# Mutating a minibinder against a bacterial DUF86 domain-containing protein

Target, a bacterial DUF86 domain-containing protein: MRRENRCGRHGPGAAGRGATRLPGIDRQGETAVSASLQALATDALRKATATLDLLRHSVSRYRPYDAKREYTPDELEPYDAMCDRFIRAVEMSVRLMRTIERLAFGDASVTFRDLLHRMEKLELVSSTGLWIDMRDVRNRVVHDYLPEQVAALYADIAGPYASELFSFGEKAASWLRGLEES

Starting binder: MSEEEFLEAIRRALQIILRAQPGKNKMIESIAESLRSRIASLLFGDDDESIEEIRAEVEDLQALLAASQ

Co-folded model of the target and the binder:
């Protein structure tokens, strides 16, 4: 008689519903590791949420950057803070994605693109391309120095990139709550 | 300690973990193999990797190893 592994993941929202058994995990030997993975994911969610809260504050105070205007150093500080908070929020979100990947799929991908494809499958991110663009912001901050490039960068951060980050945070929290229902 | 020295030290520690875990825990093995590959990529100048992400994942792996004891 074939023994089926009991699925310890009863479905975060839509993406995790009907999830299969953890492949390659011995039920007895892996229970402590599985519990530790859940604790690590909960901790990663708390840390990501803290960075998202800081970014939300900066975005709520955001004023569109005018490429034709001369800014004082004091006036530039909120833009610098928003960029730093955004980059940090992306970093913490990716760390959270890796803990979710381990819980949902039972292994660890190598490339960021493969990680994002799995996050798309879980319906936690809108698209792989969007997140690749978001992570590239750290390079744009160094290289985008013309006023029009800077204006476009800030508009992206405060607009669609922040919206995606906030959506991810909510979806990841919901997914983890769904996992805990069992 | 330089970034390169740090990455080399972690790569050696991962080799020890992989030798001690031959097939006993596929999750831990998978995480260690992924980290080793990503460290190699970072050392060859691939800017798609981050030292801070690798550091955080090594801490996670250490916690999982402790739980597996």
């Amino acid at each position: 008689m074939r023994r089926e592994n009991r699925c310890g993941r009863h479905g975060p929202g839509a993406a995790g519903r009907g999830a299969t058994r953890l492949p390659g995990i011995d039920r007895q030997g892996e229970t402590a590791v599985s519990a530790s993975l859940q604790a690590l994911a909960t901790d990663a969610l708390r840390k990501a949420t803290a960075t998202l809260d800081l970014l939300r504050h900066s975005v709520s105070r955001y004023r569109p950057y005018d490429a034709k205007r001369e800014y004082t150093p004091d006036e530039l500080e909120p833009y610098d803070a928003m960029c730093d908070r955004f980059i940090r929020a992306v970093e913490m979100s990716v760390r959270l994605m890796r803990t979710i990947e381990r819980l949902a799929f039972g292994d660890a991908s190598v490339t960021f693109r493969d990680l994002l494809h799995r996050m798309e499958k879980l319906e936690l991110v809108s698209s792989t391309g969007l997140w690749i663009d978001m992570r590239d912001v750290r390079n744009r901050v160094v290289h985008d120095y013309l006023p029009e490039q800077v204006a476009a960068l800030y508009a992206d951060i405060a607009g669609p990139y922040a919206s995606e980050l906030f959506s991810f945070g909510e979806k990841a929290a919901s997914w983890l709550r769904g996992l805990e229902e069992s | 300690m330089s970034e390169e020295e740090f990455l080399e030290a972690i790569r050696r520690a991962l080799q020890i973990i992989l030798r001690a875990q031959p097939g006993k825990n596929k999750m831990i093995e998978s995480i260690a193999e992924s980290l080793r590959s990503r460290i190699a990529s970072l050392l060859f100048g691939d800017d798609d990797e981050s030292i801070e992400e690798i550091r955080a994942e090594v801490e996670d792996l250490q916690a999982l190893l402790a739980a597996s004891q």

All structures and binding effects here were computed, not measured.

## Round 1: position 56

Binder alanine 56, in helix 3, was mutated to phenylalanine. The alanine had rested against the target's Arg95.

With this mutation, the binder's predicted hold on the target tightened, making it the running best. Phe56 kept the Arg95 contact and also reached the target's Met92. The ring probably covered nonpolar surface that a methyl group could not.

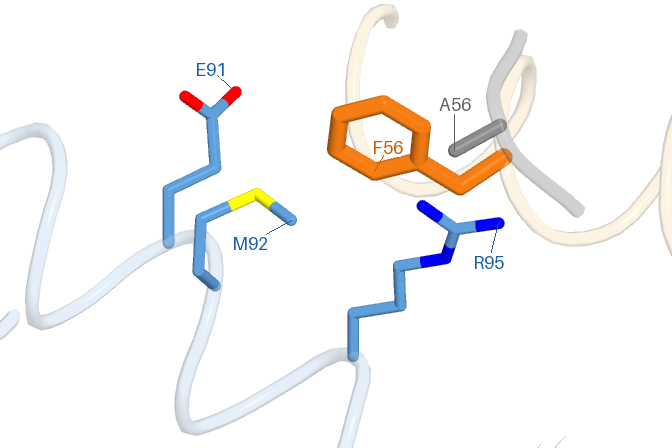
Alanine 56 to phenylalanine, with the old side chain gray, the new one orange, and target Glu91, Met92 and Arg95 blue. The close-ups each come from a single predicted structure, whose polar contacts are dashed; the discussion ignores those that don't recur across predictions.

## Round 2: positions 38, 48 and 59

The binder mutations were arginine 38 to histidine, aspartate 48 to tyrosine and glutamate 59 to arginine. Arg38, in helix 2, had touched target Val110 near the like-charged Arg98. Loop residue Asp48 had made a backbone hydrogen bond to target Arg135, and Glu59, in helix 3, had grazed Arg95.

Together they greatly weakened predicted binding and were dropped. His38 hydrogen-bonded to Val110's backbone, but Tyr48 found no stable partner, and binder Ser34 lost its contacts. Arg59 sat near the target's Lys47 and Arg95, so repulsion may have contributed.

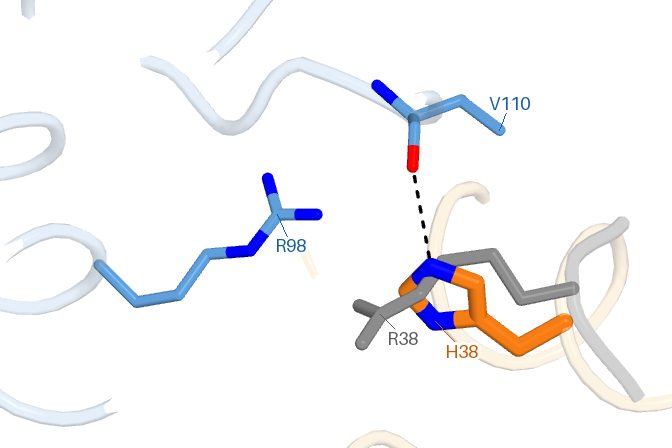
Arginine 38 to histidine, with target Arg98 and Val110.

## Round 3: positions 50, 52 and 53

Binder serine 50, in a loop, became aspartate, while in helix 3 glutamate 52 became asparagine and glutamate 53 became aspartate. Ser50 and Glu52 had only brushed the target, both near its Glu91. Glu53 had touched target Val94 and formed salt bridges with Arg135 and Arg138.

Scoring suggested better binding, and all three were carried forward. Asp50 paired with Arg138 despite the nearby Glu91, Asn52 hydrogen-bonded to Glu91, and Asp53 switched to Arg98. The set plausibly matched the target's charges better, though no mutation was tested alone.

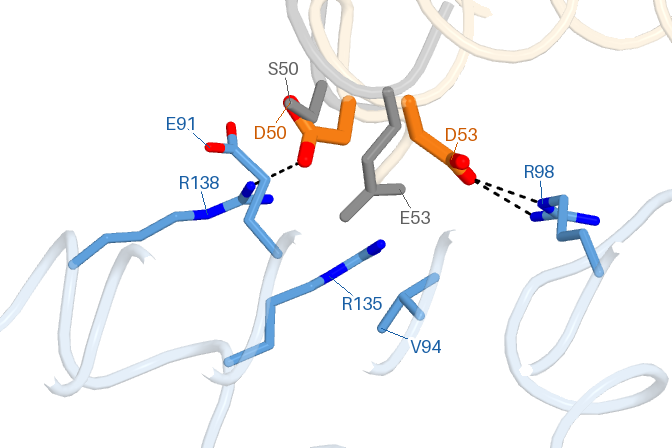
Glutamate 53 to aspartate and serine 50 to aspartate, with target Glu91, Val94, Arg98, Arg135 and Arg138.

## Round 4: positions 25 and 60

Binder asparagine 25 became tyrosine, and aspartate 60 became threonine. Asn25, in a loop, had touched target Val33. Asp60, in helix 3, had lain against target Leu40 and Arg102, with salt bridges to Arg95 and Arg102.

My guess from the prediction was that the pair weakened binding severely, so it was discarded. Tyr25 moved to the target's Ile25, Thr60 hardly reached Leu40 or Arg102, and binder Phe56 slipped off Glu91 and Met92. Losing the acid between the arginines seemed the likelier cause.

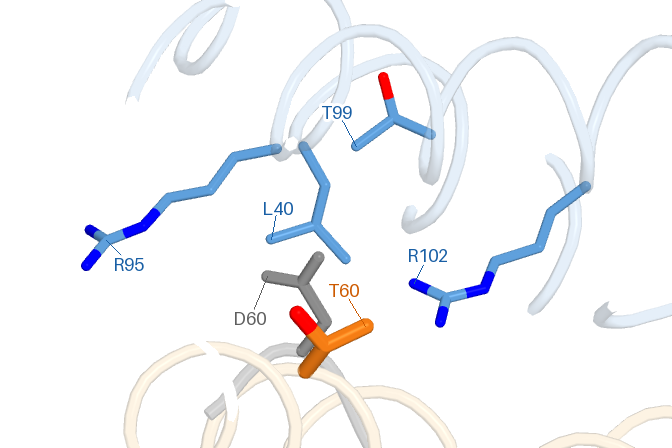
Aspartate 60 to threonine, with target Leu40, Arg95, Thr99 and Arg102.

## Round 5: positions 56 and 57

Binder phenylalanine 56 became tyrosine, and glutamate 57 became lysine. Phe56 had covered target Glu91, Met92 and Arg95, while Glu57 had touched Arg98 and paired with Arg102.

In this mutant, predicted binding was sharply diminished, and the running best stayed. The model could not place the binder reliably, so there were no new contacts to read. Lysine facing arginines was an obvious suspect, but tyrosine's added hydroxyl could not be ruled out.

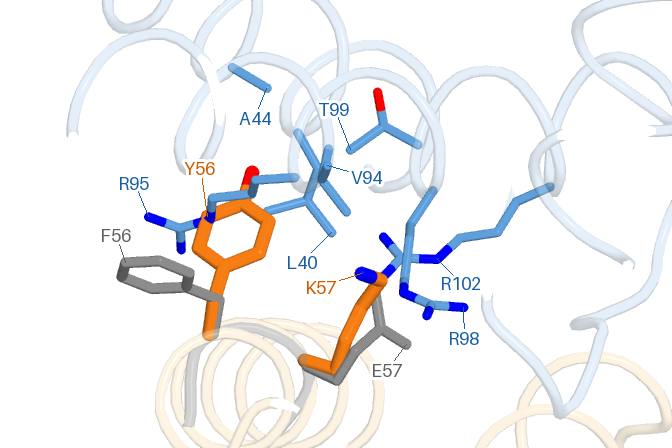
Phenylalanine 56 to tyrosine and glutamate 57 to lysine, laid onto the earlier design's pose, with target residues including Arg95, Arg98 and Arg102.

## Round 6: positions 31 and 57

Binder isoleucine 31, in helix 2, became valine, and glutamate 57 became glutamine. Ile31 had leaned on target Arg102, the same residue with which Glu57 formed its salt bridge.

Per the model, binding moved upward relative to the running best, and both were kept. Val31 only skimmed Arg102 and Ala108. Gln57 stayed against Arg98 and hydrogen-bonded to Arg102, so a neutral amide apparently sufficed there. Elsewhere, binder Asp50 gained a salt bridge to Arg135 and Ala63 met Leu40. The credit could not be divided between the mutations.

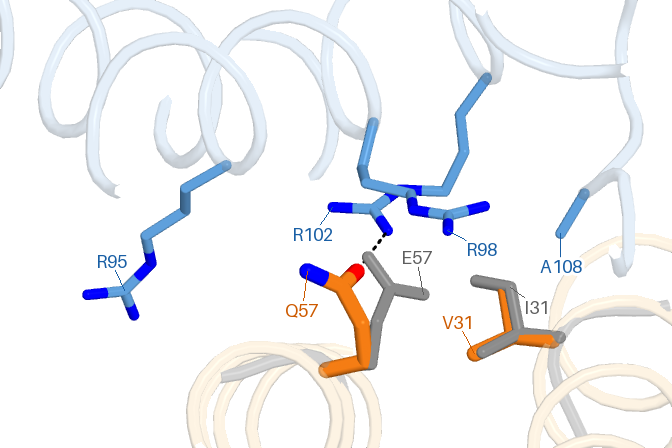
Glutamate 57 to glutamine and isoleucine 31 to valine, with target Arg95, Arg98, Arg102 and Ala108.

## Round 7: position 56

Binder phenylalanine 56, still lying across target Glu91, Met92 and Arg95, was mutated to isoleucine.

The predicted hold on the target loosened, so phenylalanine stayed. Ile56 reached only Arg95, and binder Asn52 lost its hydrogen bond to Glu91. Hydrophobicity alone seemed insufficient, as the shorter, branched side chain did not span the same patch.

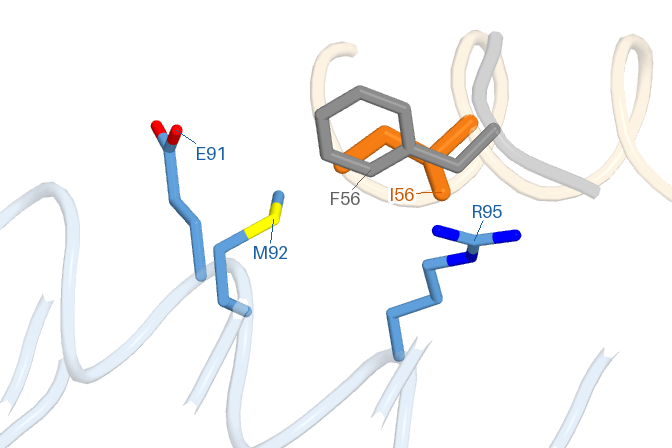
Phenylalanine 56 to isoleucine, with target Glu91, Met92 and Arg95.

## Round 8: position 59

Binder glutamate 59 was shortened to aspartate. In the running best, it had formed a salt bridge with target Arg95.

This mutation strengthened predicted binding and was carried forward. Yet Asp59 had no lasting target contact, and the salt bridges from binder Asp50 to Arg135 and Asp60 to Arg95 also disappeared. The contacts did not explain the gain.

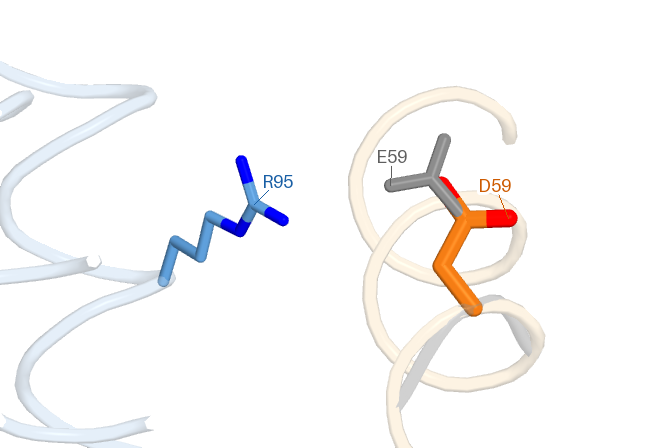
Glutamate 59 to aspartate, with target Arg95.

## Round 9: positions 31, 38 and 60

The binder mutations were valine 31 to alanine, arginine 38 to tyrosine and aspartate 60 to asparagine. Val31 had skimmed target Arg102 and Ala108, Arg38 had touched Val110, and Asp60 had contacted Leu40 and paired with Arg102.

Scoring suggested far poorer binding, and none was kept. No trustworthy arrangement of the complex emerged. As in round 4, position 60 had lost its charge, which hinted that the acid mattered, although other mutations accompanied it both times.

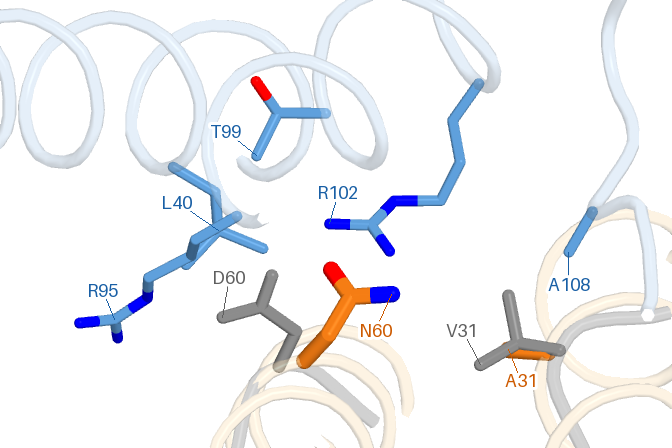
Aspartate 60 to asparagine and valine 31 to alanine, laid onto the earlier design's pose, with target Leu40, Arg95, Thr99, Arg102 and Ala108.

## Round 10: position 25

Binder asparagine 25, by now only brushing target Glu30 and Val33, was mutated to histidine.

Going by the prediction, my guess was weaker binding, and asparagine remained. His25 made no consistent contact, while binder Val31 and Asp50 gained some. That explained little, though the loop itself may have preferred asparagine to a ring.

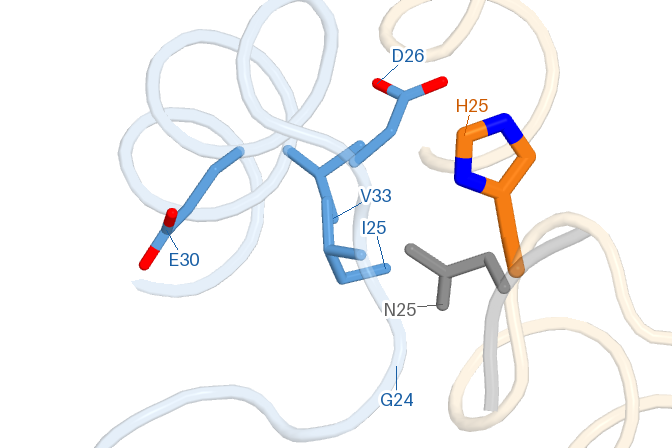
Asparagine 25 to histidine, with target Gly24, Ile25, Asp26, Glu30 and Val33.

## Round 11: position 27

Binder methionine 27, in helix 2, became leucine. It had nestled against target Leu37, Arg102 and Gly106.

The mutant's predicted binding was roughly preserved, and the running best stood. Leu27 kept those contacts and added Asp107, suggesting that either medium-sized hydrophobic side chain could fill the site.

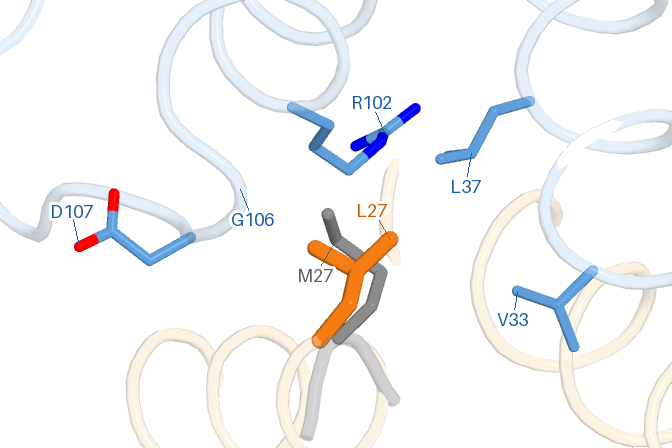
Methionine 27 to leucine, with target Val33, Leu37, Arg102, Gly106 and Asp107.

## Round 12: positions 34 and 53

Binder serine 34 became asparagine, and aspartate 53 became leucine. Ser34, in helix 2, had touched Ala108 in a target loop and hydrogen-bonded to Ser109's backbone. Asp53 had paired with target Arg98.

Modelled binding moved steeply downward, and both were rejected. The binder's position became too uncertain to interpret. Asparagine may have crowded the loop, and leucine could not form the salt bridge, so either might have been responsible.

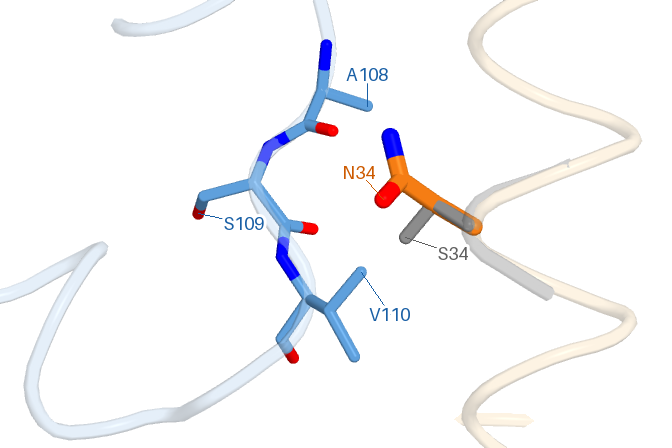
Serine 34 to asparagine, laid onto the earlier design's pose, with target Ala108, Ser109 and Val110.

## Round 13: positions 27, 38 and 66

The binder mutations were methionine 27 to leucine, arginine 38 to glutamine and alanine 66 to proline. Met27 had contacted target Leu37, Arg102 and Gly106, and Arg38 had touched Val110 near Arg98. Ala66, late in helix 3, had no regular partner.

With these, the predicted hold loosened, and the set was dropped. Leu27 traded Gly106 for Asp107, and Gln38 kept Val110 without the charge conflict. Pro66 stayed off the target, but binder Asp60 lost Arg102 and Ala67 lost Ala32. Since leucine alone had been neutral, I suspected proline of distorting the helix, though glutamine could have contributed.

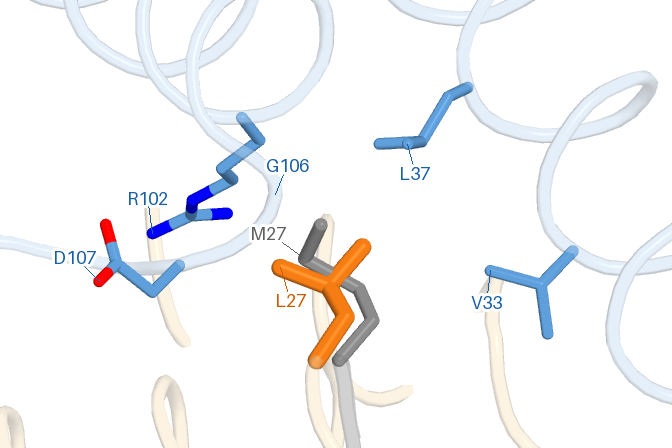
Methionine 27 to leucine, with target Val33, Leu37, Arg102, Gly106 and Asp107.

## Round 14: position 56

Binder phenylalanine 56, the ring over target Glu91, Met92 and Arg95, was mutated to aspartate.

This mutation greatly weakened predicted binding, so phenylalanine stayed. Asp56 formed a salt bridge with Arg95 but left Glu91 and Met92 uncovered. As with alanine and isoleucine, the shortfall probably lay in coverage, and charge pairing did not compensate.

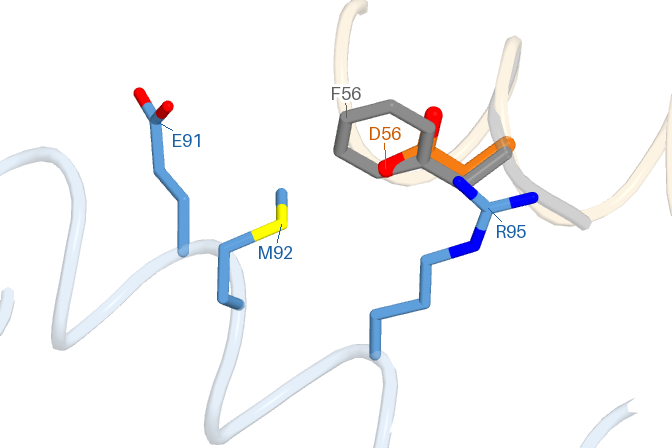
Phenylalanine 56 to aspartate, with target Glu91, Met92 and Arg95.

## Round 15: position 28

Binder isoleucine 28, in helix 2, became alanine. It had only grazed target Val33.

Scoring suggested essentially unchanged binding, and isoleucine was retained. Ala28 had no stable contact, and binder Ala67 lost target Ala32. Both contacts seemed peripheral.

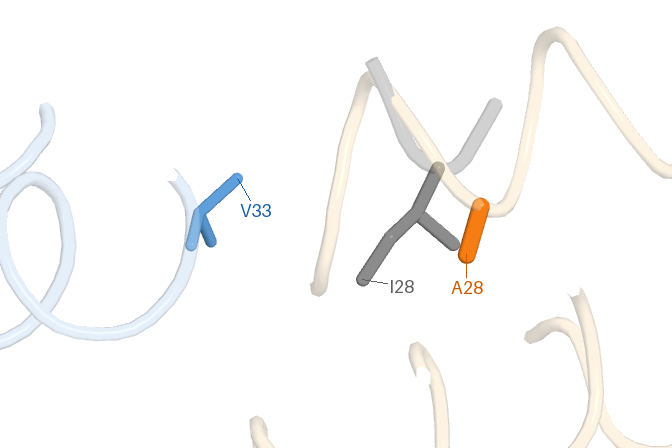
Isoleucine 28 to alanine, with target Val33.

## What the predictions favor

The best design came from round 8 and was predicted to bind far better than the start, with a confidently modelled interface. It carried Val31, Asp50, Asn52, Asp53, Phe56, Gln57 and Asp59.

Final binder: MSEEEFLEAIRRALQIILRAQPGKNKMIESVAESLRSRIASLLFGDDDEDINDIRFQVDDLQALLAASQ

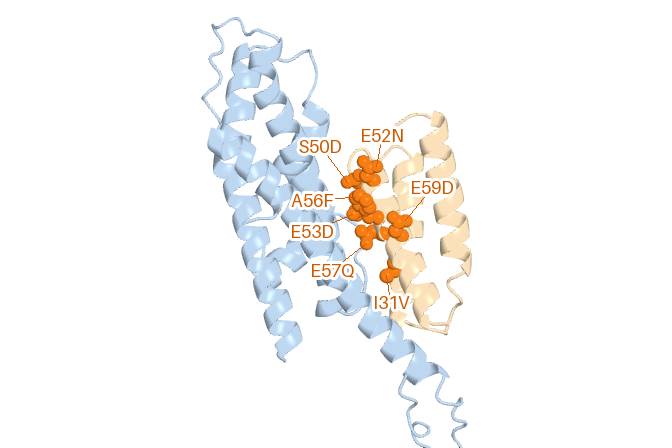
The final complex, with the target pale blue, the binder pale orange, and side chains that differ from the start as orange spheres.

The clearest preference was for phenylalanine at binder position 56, spanning target Glu91, Met92 and Arg95. Around it, the predictions favored acids at 50, 53 and 60, facing target Arg138, Arg98 and Arg102, and amides at 52 and 57, hydrogen-bonding to Glu91 and Arg102. That pattern came from combined mutations, so each part was less certain. Aspartate beat glutamate at 59 for unclear reasons.

Nonpolar contact came from methionine or leucine at binder position 27 and from Ala63 and Leu64, around target Leu37 and Leu40. The binder's small Ser30, Ser34 and Ser37 lined the target loop from Asp107 to Val110.

The predictions argued against smaller side chains at 56 and histidine at 25. More tentatively, they disfavored positive charge at 57 or 59, removing the acid at 53 or 60, enlarging Ser34, and proline in helix 3.